The target is a Streptomyces protein of peptidase inhibitor family I36.

Target sequence: MSSWTKRAATTVSGMALVAGSLLAGAPSAQAAGACASDALCIYDGSSFTGKKISSRSTNSCFSTSSYDFDWIASYKNNLPVKAIVWVPHDKYPWFREARTFPAGGFSSRIGVDGLGGEYYDQVCMGNAKPWG

Starting binder: DELKIFRKELQEAYDEMVEEGFSLEEIKQGLKYKAMIIFNRFVPKHELKEEIDITEIQKEEEKLKKVYQKALEEFMKKNLPKVKEKNQ

The predicted pose of the binder on its target:
């Protein structure tokens, strides 16, 4: 499986009310109670579906590659701090910021294939950075 | 042991970056990047069926990371002055 599969599924959702059909099969009760009020939650399906990783840490990083997790398709950030997805730079031997999840923010569809799903990608909460 | 491998691979990355002519700042960033890559190989993987709260796992990973971060800091203190002399 590659990140292309999630991108293709995301692209098709623009024609069909994907949220309607997927949400009808999975009542929104999961979305309403799925992320603790003081946690970051990332999901490998759009509209807060699929596998979920949650964390209450406000100053730490983690890699999705440590947890049978494909890539971030949706998120809810109920932390009082931002979270940033860092990826290796294409040209230089260091990390760059790929996406910010603002404190209190959410997205039912990230819109970028493969976000946070590569082996070396890092999700960092607060002011944490990949190894400083 | 894993820490010995970590130090060896840092040395290899450092030698490559010096040979390629990277600046001091580029070498510092590259060593941090390489340290994270090596550390991720030694961090336990966890089964995820539907959901997991990783808060406590992150606390344990931070303890382990501090050991490797100290090794990285020691490596940089020993080797980076050599780059300063070359790059000045």
């Amino acid at each position: 499986m590659s990140s292309w599969t999630k991108r293709a599924a995301t692209t098709v959702s623009g024609m069909a009310l994907v949220a309607g059909s997927l949400l009808a099969g999975a009542p929104s009760a999961q979305a309403a109670g799925a992320c603790a009020s003081d946690a970051l939650c990332i999901y490998d399906g759009s509209s807060f579906t699929g596998k979920k990783i949650s964390s209450r840490s406000t100053n730490s990083c983690f890699s999705t590659s440590s947890y049978d997790f494909d890539w971030i398709a949706s998120y809810k950030n109920n932390l009082p701090v931002k979270a940033i997805v860092w990826v290796p730079h294409d040209k230089y031997p260091w990390f760059r910021e790929a996406r910010t999840f603002p404190a209190g923010g959410f997205s039912s569809r990230i819109g970028v294939d493969g976000l946070g799903g590569e082996y070396y990608d890092q999700v960092c909460m607060g002011n944490a950075k990949p190894w400083g | 042991d894993e820490l010995k491998i970590f130090r060896k691979e840092l040395q290899e990355a450092y030698d490559e970056m010096v040979e390629e002519g990277f600046s001091l700042e580029e070498i510092k960033q590259g060593l941090k990047y390489k340290a994270m890559i090596i550390f991720n190989r030694f961090v336990p993987k966890h089964e995820l069926k539907e959901e997991i709260d990783i808060t406590e796992i992150q606390k344990e990973e931070e303890k382990l990371k501090k050991v490797y971060q100290k090794a990285l800091e020691e490596f940089m203190k020993k080797n980076l002055p050599k780059v300063k002399e070359k790059n000045q």

All structures and effects on binding here are computed, so they are plausible estimates rather than measurements.

Q: In the starting binder, the first incumbent, E26 in helix 2 touches target W94. Loop residue L48 lies against target K51, I53, Y67, D68 and F69. Is E26Q+L48K predicted to be a stronger binder?

A: No, it should bind about as well, so the incumbent stays. Q26 still touches target W94, while K48 keeps only target K51 and D68 and loses a backbone hydrogen bond. The leucine's hydrophobic contacts seem dispensable.

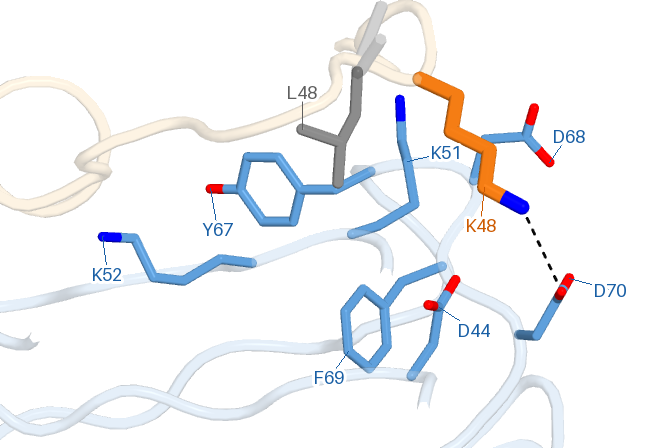
L48K near target K51, Y67, D68 and F69, with the old side chain gray, the new one orange and target residues blue. The close-ups each come from a single predicted structure, whose polar contacts are dashed; the text goes by what most predictions agree on, which may be fewer bonds.

Q: Binder loop residue E47 grazes target D68. Q58, in helix 3, hydrogen-bonds to target S55, S57 and the C61 backbone, and touches F62. Does E47D+Q58L help or hurt?

A: Neither, by prediction. D47 has no steady contact, and L58 keeps only target F62. Leucine's nonpolar contact with that ring may offset the lost hydrogen bonds.

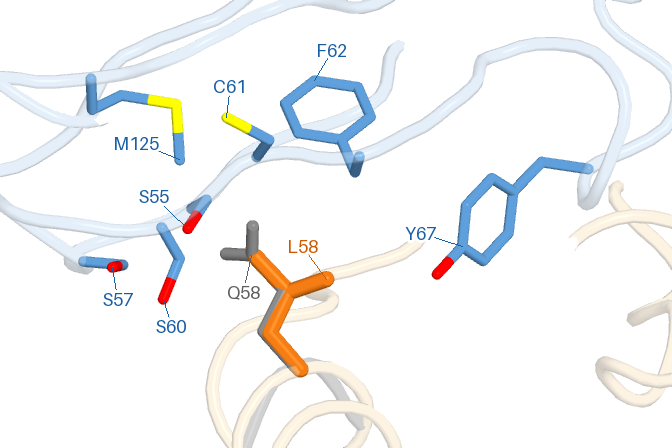
Q58L among target S55, S57, C61 and F62.

Q: Binder E47 skims target D68, and E62 in helix 3 hydrogen-bonds to target S60. Does E47G+E62L hold the target more tightly?

A: Seemingly not; its modelled grip stays similar. Neither new residue keeps a steady contact, but binder N40 gains hydrogen bonds to target S65 and the Y119 backbone, which may compensate.

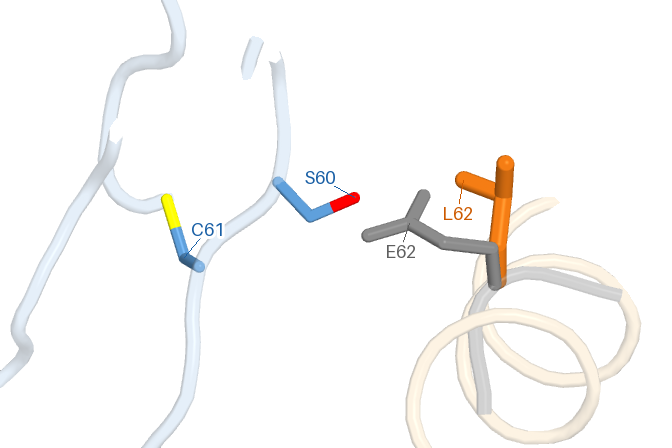
E62L beside target S60 and C61.

Q: Binder R41, in helix 2, only brushes target Y119. Would passing over R41Q mean missing a better binder?

A: No, predicted binding is about the same. Glutamine's contact is just as faint, suggesting that the positive charge contributes little here.

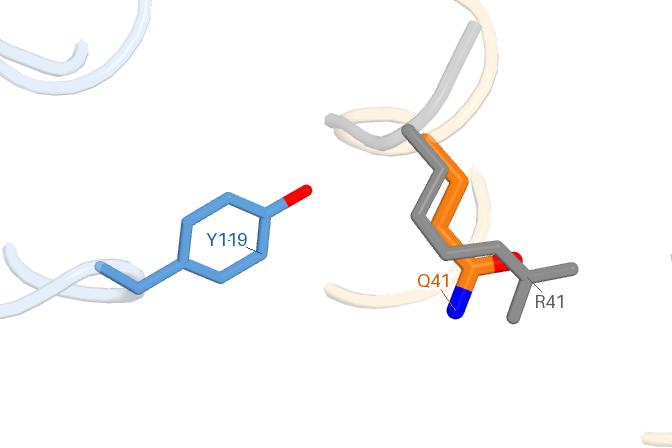
R41Q beside target Y119.

Q: Binder loop residue P44 has a glancing contact with target S66. What does P44E do to the strength of the complex?

A: Nothing notable is predicted. Glutamate also just reaches target S66, and the loop apparently manages without proline's rigidity.

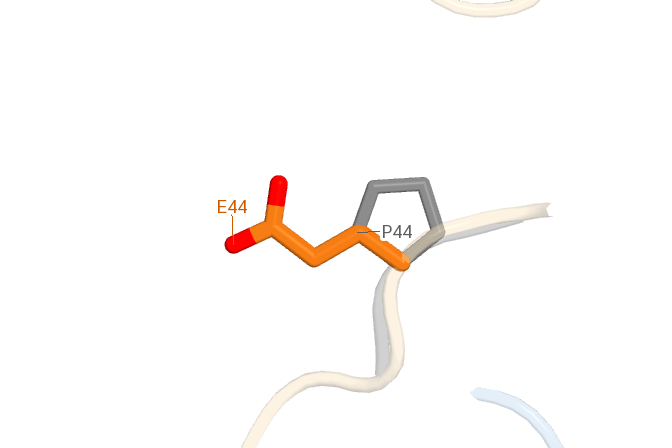
P44E, with no target residue near enough to be drawn.

Q: K45, in the same binder loop, rests on target S66. Is the K45Y variant a stronger binder?

A: No, it is expected to bind about as well. Tyrosine spreads across target S66, Y67 and D68, and binder H46 gains a backbone hydrogen bond with target D68. Extra contact does not guarantee a better design.

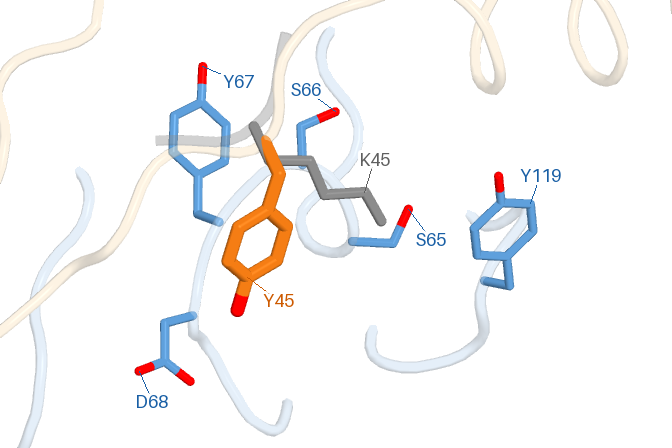
K45Y near target S66, Y67 and D68.

Q: Binder loop residue H46 pairs its backbone with target S66 and touches Y67, while binder E62 hydrogen-bonds to target S60. Does H46S+E62D help or hurt?

A: It hurts predicted binding, and the incumbent stays. Both new residues keep those contacts. Binder I52 loses a hydrogen bond to target S54, but that also happens in neutral trials. The contacts do not explain the decline, and neither mutation can be singled out.

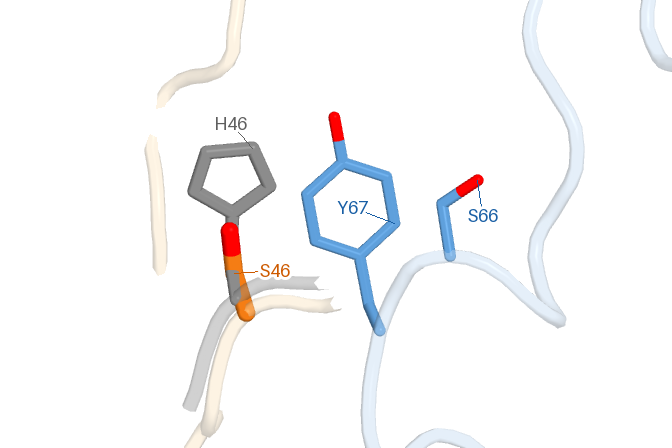
H46S beside target S66 and Y67.

Q: Binder M36, in helix 2, nestles among target F95, Y120, Q122 and W131. T55, in helix 3, touches target R56 and hydrogen-bonds to its backbone. Does M36Y+T55S hold on more tightly?

A: Seemingly not; the computed grip is similar. Y36 meets the same target residues, so the site appears to have room for a ring. The new serine, lacking threonine's methyl group, keeps only the hydrogen bond.

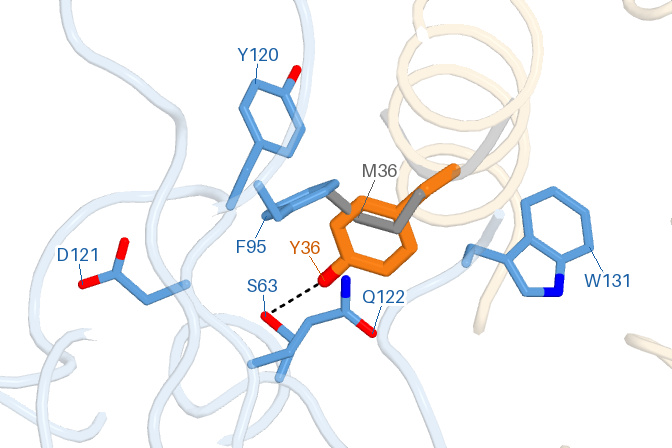
M36Y among target F95, Y120, Q122 and W131.

Q: In binder helix 2, E26 touches target W94 and A35 touches target W131. Would dropping E26K+A35G mean missing a better binder?

A: No, it is predicted to bind about the same. K26 has no steady contact, and G35 only grazes target W131. Binder Q69 gains a hydrogen bond to that tryptophan's backbone, perhaps offsetting small losses.

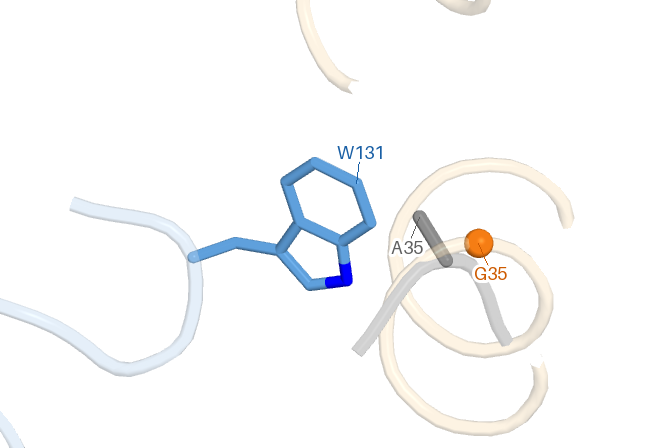
A35G beside target W131.

Q: Binder I37, in helix 2, leans on target Y120. I52, in the binder's strand, pairs its backbone with target K52 and S54 and touches I53 and Y67. What does I37W+I52Y do to the complex?

A: It weakens the modelled complex and is not kept. W37 still meets target Y120. Y52 keeps the pairing but loses target I53, and binder L48 loses its hydrogen bond to target K51. One or both rings may be too bulky, though this trial cannot separate them.

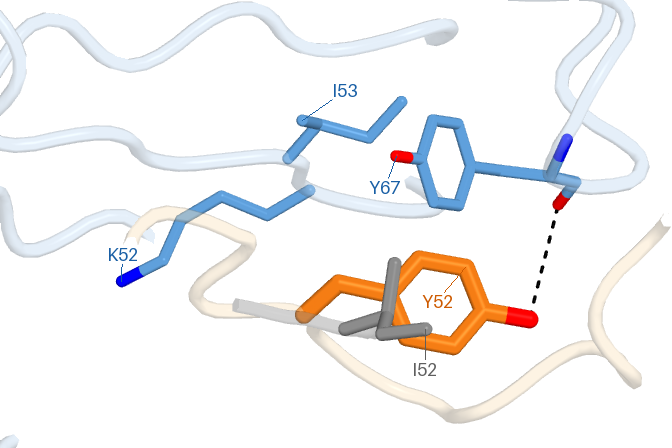
I52Y near target K52, I53 and Y67, with the old binder laid onto the new pose.

Q: Binder G30, in helix 2, shares a backbone hydrogen bond with target P93, while binder I52 pairs with the target strand and touches I53 and Y67. Is G30M+I52Q a stronger binder?

A: No, its predicted affinity is similar. M30 trades the hydrogen bond for packing against target P93. Q52 loses the side-chain contacts but stays paired with target K52 and S54, suggesting that the backbone matters more here.

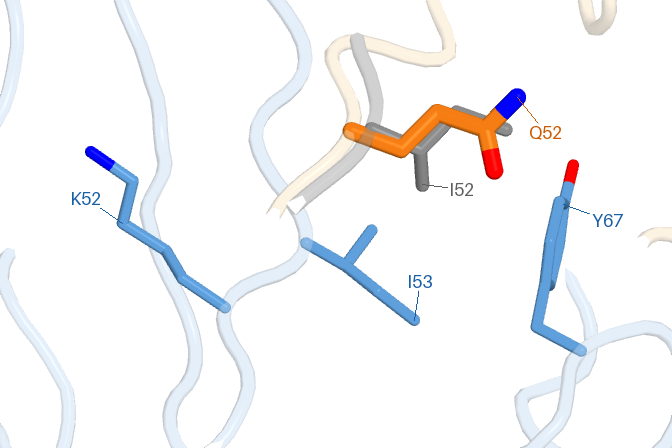
I52Q near target K52, I53 and Y67.

Q: Binder Y68, in helix 3, lies against target W131. Does Y68H help or hurt?

A: Neither, in the prediction. Histidine keeps the contact, so a smaller aromatic ring seems sufficient.

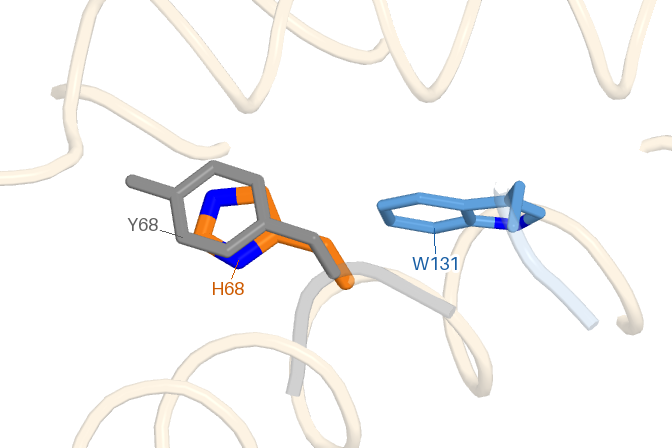
Y68H beside target W131.

Q: Binder strand residue D53 forms a salt bridge with target R56. Its neighbour I54 sits among target I53, S55, F62 and Y67 and pairs its backbone with target S54. Does D53R+I54T grip more tightly?

A: Seemingly not; the predicted grip loosens greatly, and the incumbent stays. The binder cannot be placed reliably, so its new contacts are unknown. Arginine may repel target R56, and the smaller, polar threonine may suit the hydrophobic patch poorly. Either or both could be responsible.

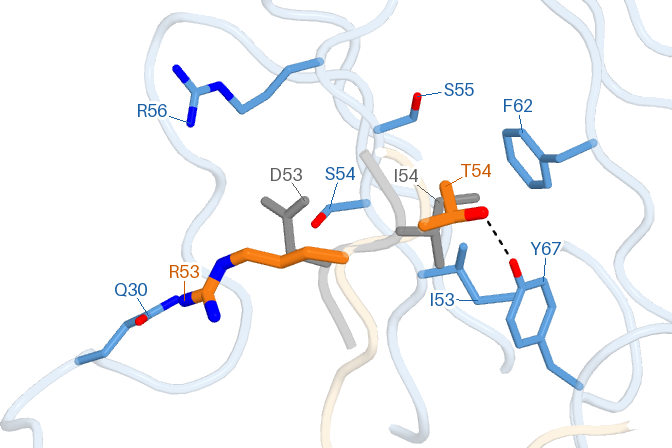
D53R+I54T near target I53, R56, F62 and Y67.

Q: Binder loop residue F22 rests on target P93. Would leaving out F22M mean missing a better binder?

A: No, computed binding is about the same. Methionine still touches the proline, and its nonpolar chain seems an adequate substitute for the ring.

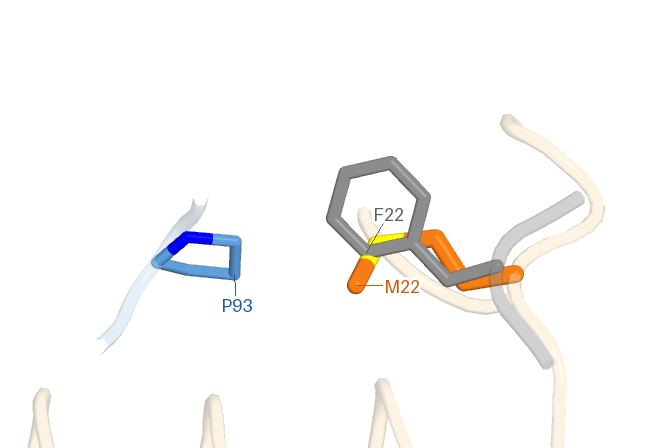
F22M beside target P93.

Q: Binder I52 pairs with target K52 and S54 and touches I53 and Y67. What does I52M alone do to the strength of the complex?

A: Nothing notable is predicted. Methionine keeps the pairing and target Y67 but loses I53. Losing that contact is therefore unlikely, by itself, to explain the decline with I37W+I52Y.

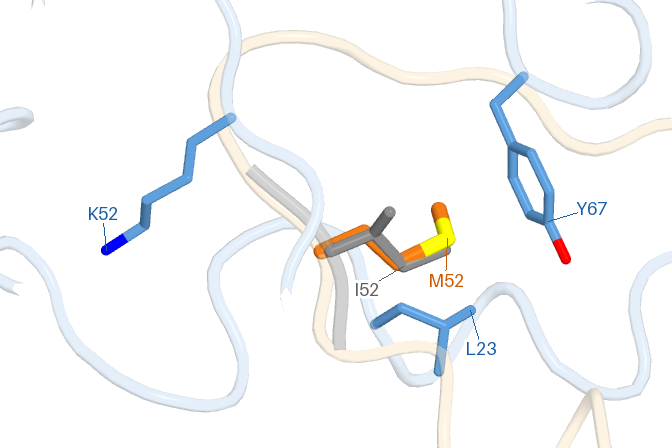
I52M near target K52 and Y67, with the old binder laid onto the new pose.

Q: Binder M36 reaches from helix 2 to target F95, Y120, Q122 and W131. Is the M36T variant a stronger binder?

A: Yes, it is predicted to be stronger, and it becomes the incumbent. T36 keeps target F95, Q122 and W131 but gives up Y120, so added contact does not explain the gain. Since tyrosine here brought no benefit alongside T55S, a compact side chain may let the helix settle better than a long or bulky one.

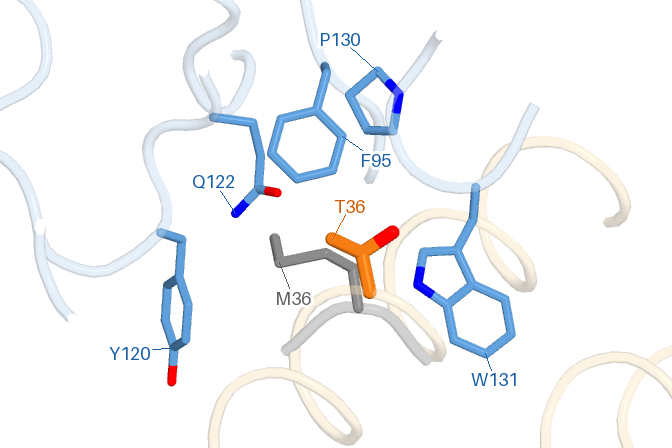
M36T among target F95, Y120, Q122 and W131.

Q: In the incumbent, now carrying T36, Q29 in helix 2 touches target W94, and I57 in helix 3 brushes target Y67. Does Q29E+I57L help or hurt?

A: It helps predicted binding, and both mutations are carried forward. Their own contacts are unchanged. Elsewhere, binder N40 gains a hydrogen bond to the target Y119 backbone and binder Q69 to target W131, while binder F6 leaves target W131 and binder L48 leaves target D68. A subtle repositioning may be responsible, but neither mutation can take the credit alone.

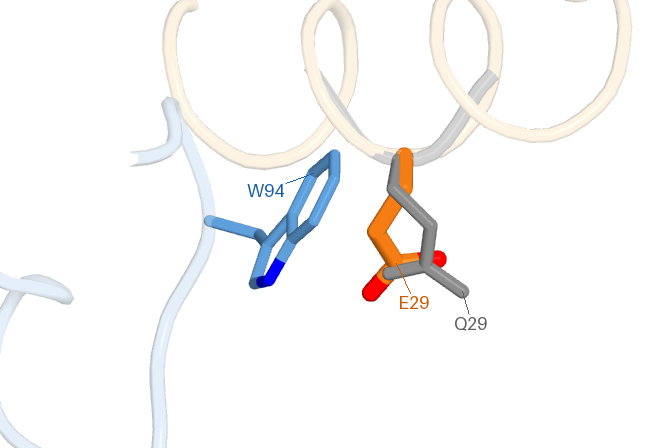
Q29E beside target W94.

Q: Binder Y33, in helix 2, lies against target P88, P93, W94 and F95. Does adding Y33S make the incumbent hold on more tightly?

A: Seemingly not; its modelled grip loosens, and Y33 stays. Serine touches target W94 and F95 and hydrogen-bonds to the F95 backbone, but loses both prolines. Hydrogen bonds from binder N40 to target S65 and binder Q69 to target W131 also disappear. A small polar group probably cannot replace a broad ring on this nonpolar surface.

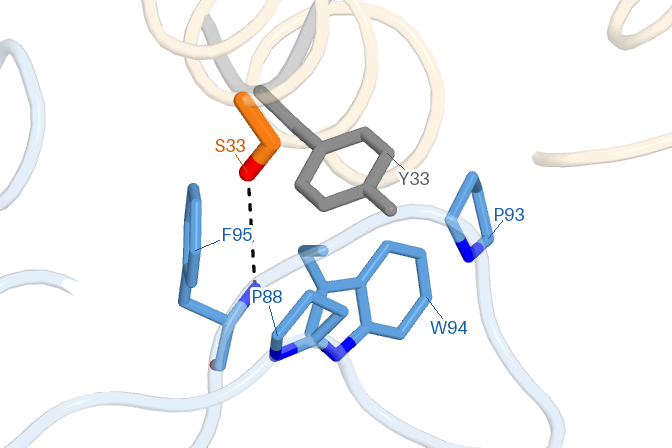
Y33S among target P88, P93, W94 and F95.

The best design overall carries Q29E+M36T+I57L and is predicted to bind far better than the starting binder.

Final sequence: DELKIFRKELQEAYDEMVEEGFSLEEIKEGLKYKATIIFNRFVPKHELKEEIDITELQKEEEKLKKVYQKALEEFMKKNLPKVKEKNQ

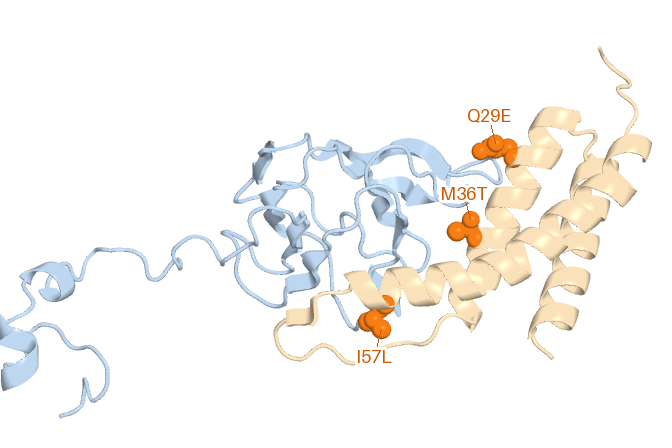
The whole final complex, with the target pale blue, the binder pale orange and the side chains that differ from the start as orange spheres.

The predictions favor a binder that pairs a short strand with target K52 and S54, with an acidic residue at binder position 53 facing target R56 and a hydrophobic one at 54 against target I53, F62 and Y67. Those two positions were only changed together. Binder position 52 supplies backbone pairing and accepts isoleucine, methionine or glutamine.

In binder helix 2, they favor an aromatic ring at 33 against the target's prolines, W94 and F95, and a compact threonine at 36. Glutamate at binder position 29 and leucine at 57 are favored as a pair. Helices 2 and 3 also surround target W131, where binder position 68 accepts histidine or tyrosine. Binder positions 22, 41, 44 and 45 tolerate the mutations tried without benefiting.

Above all, the predictions argue against combining a positive charge at binder position 53 with a polar residue at 54. They also disfavor shrinking Y33 to serine, placing large aromatics at both 37 and 52, and combining H46S with E62D.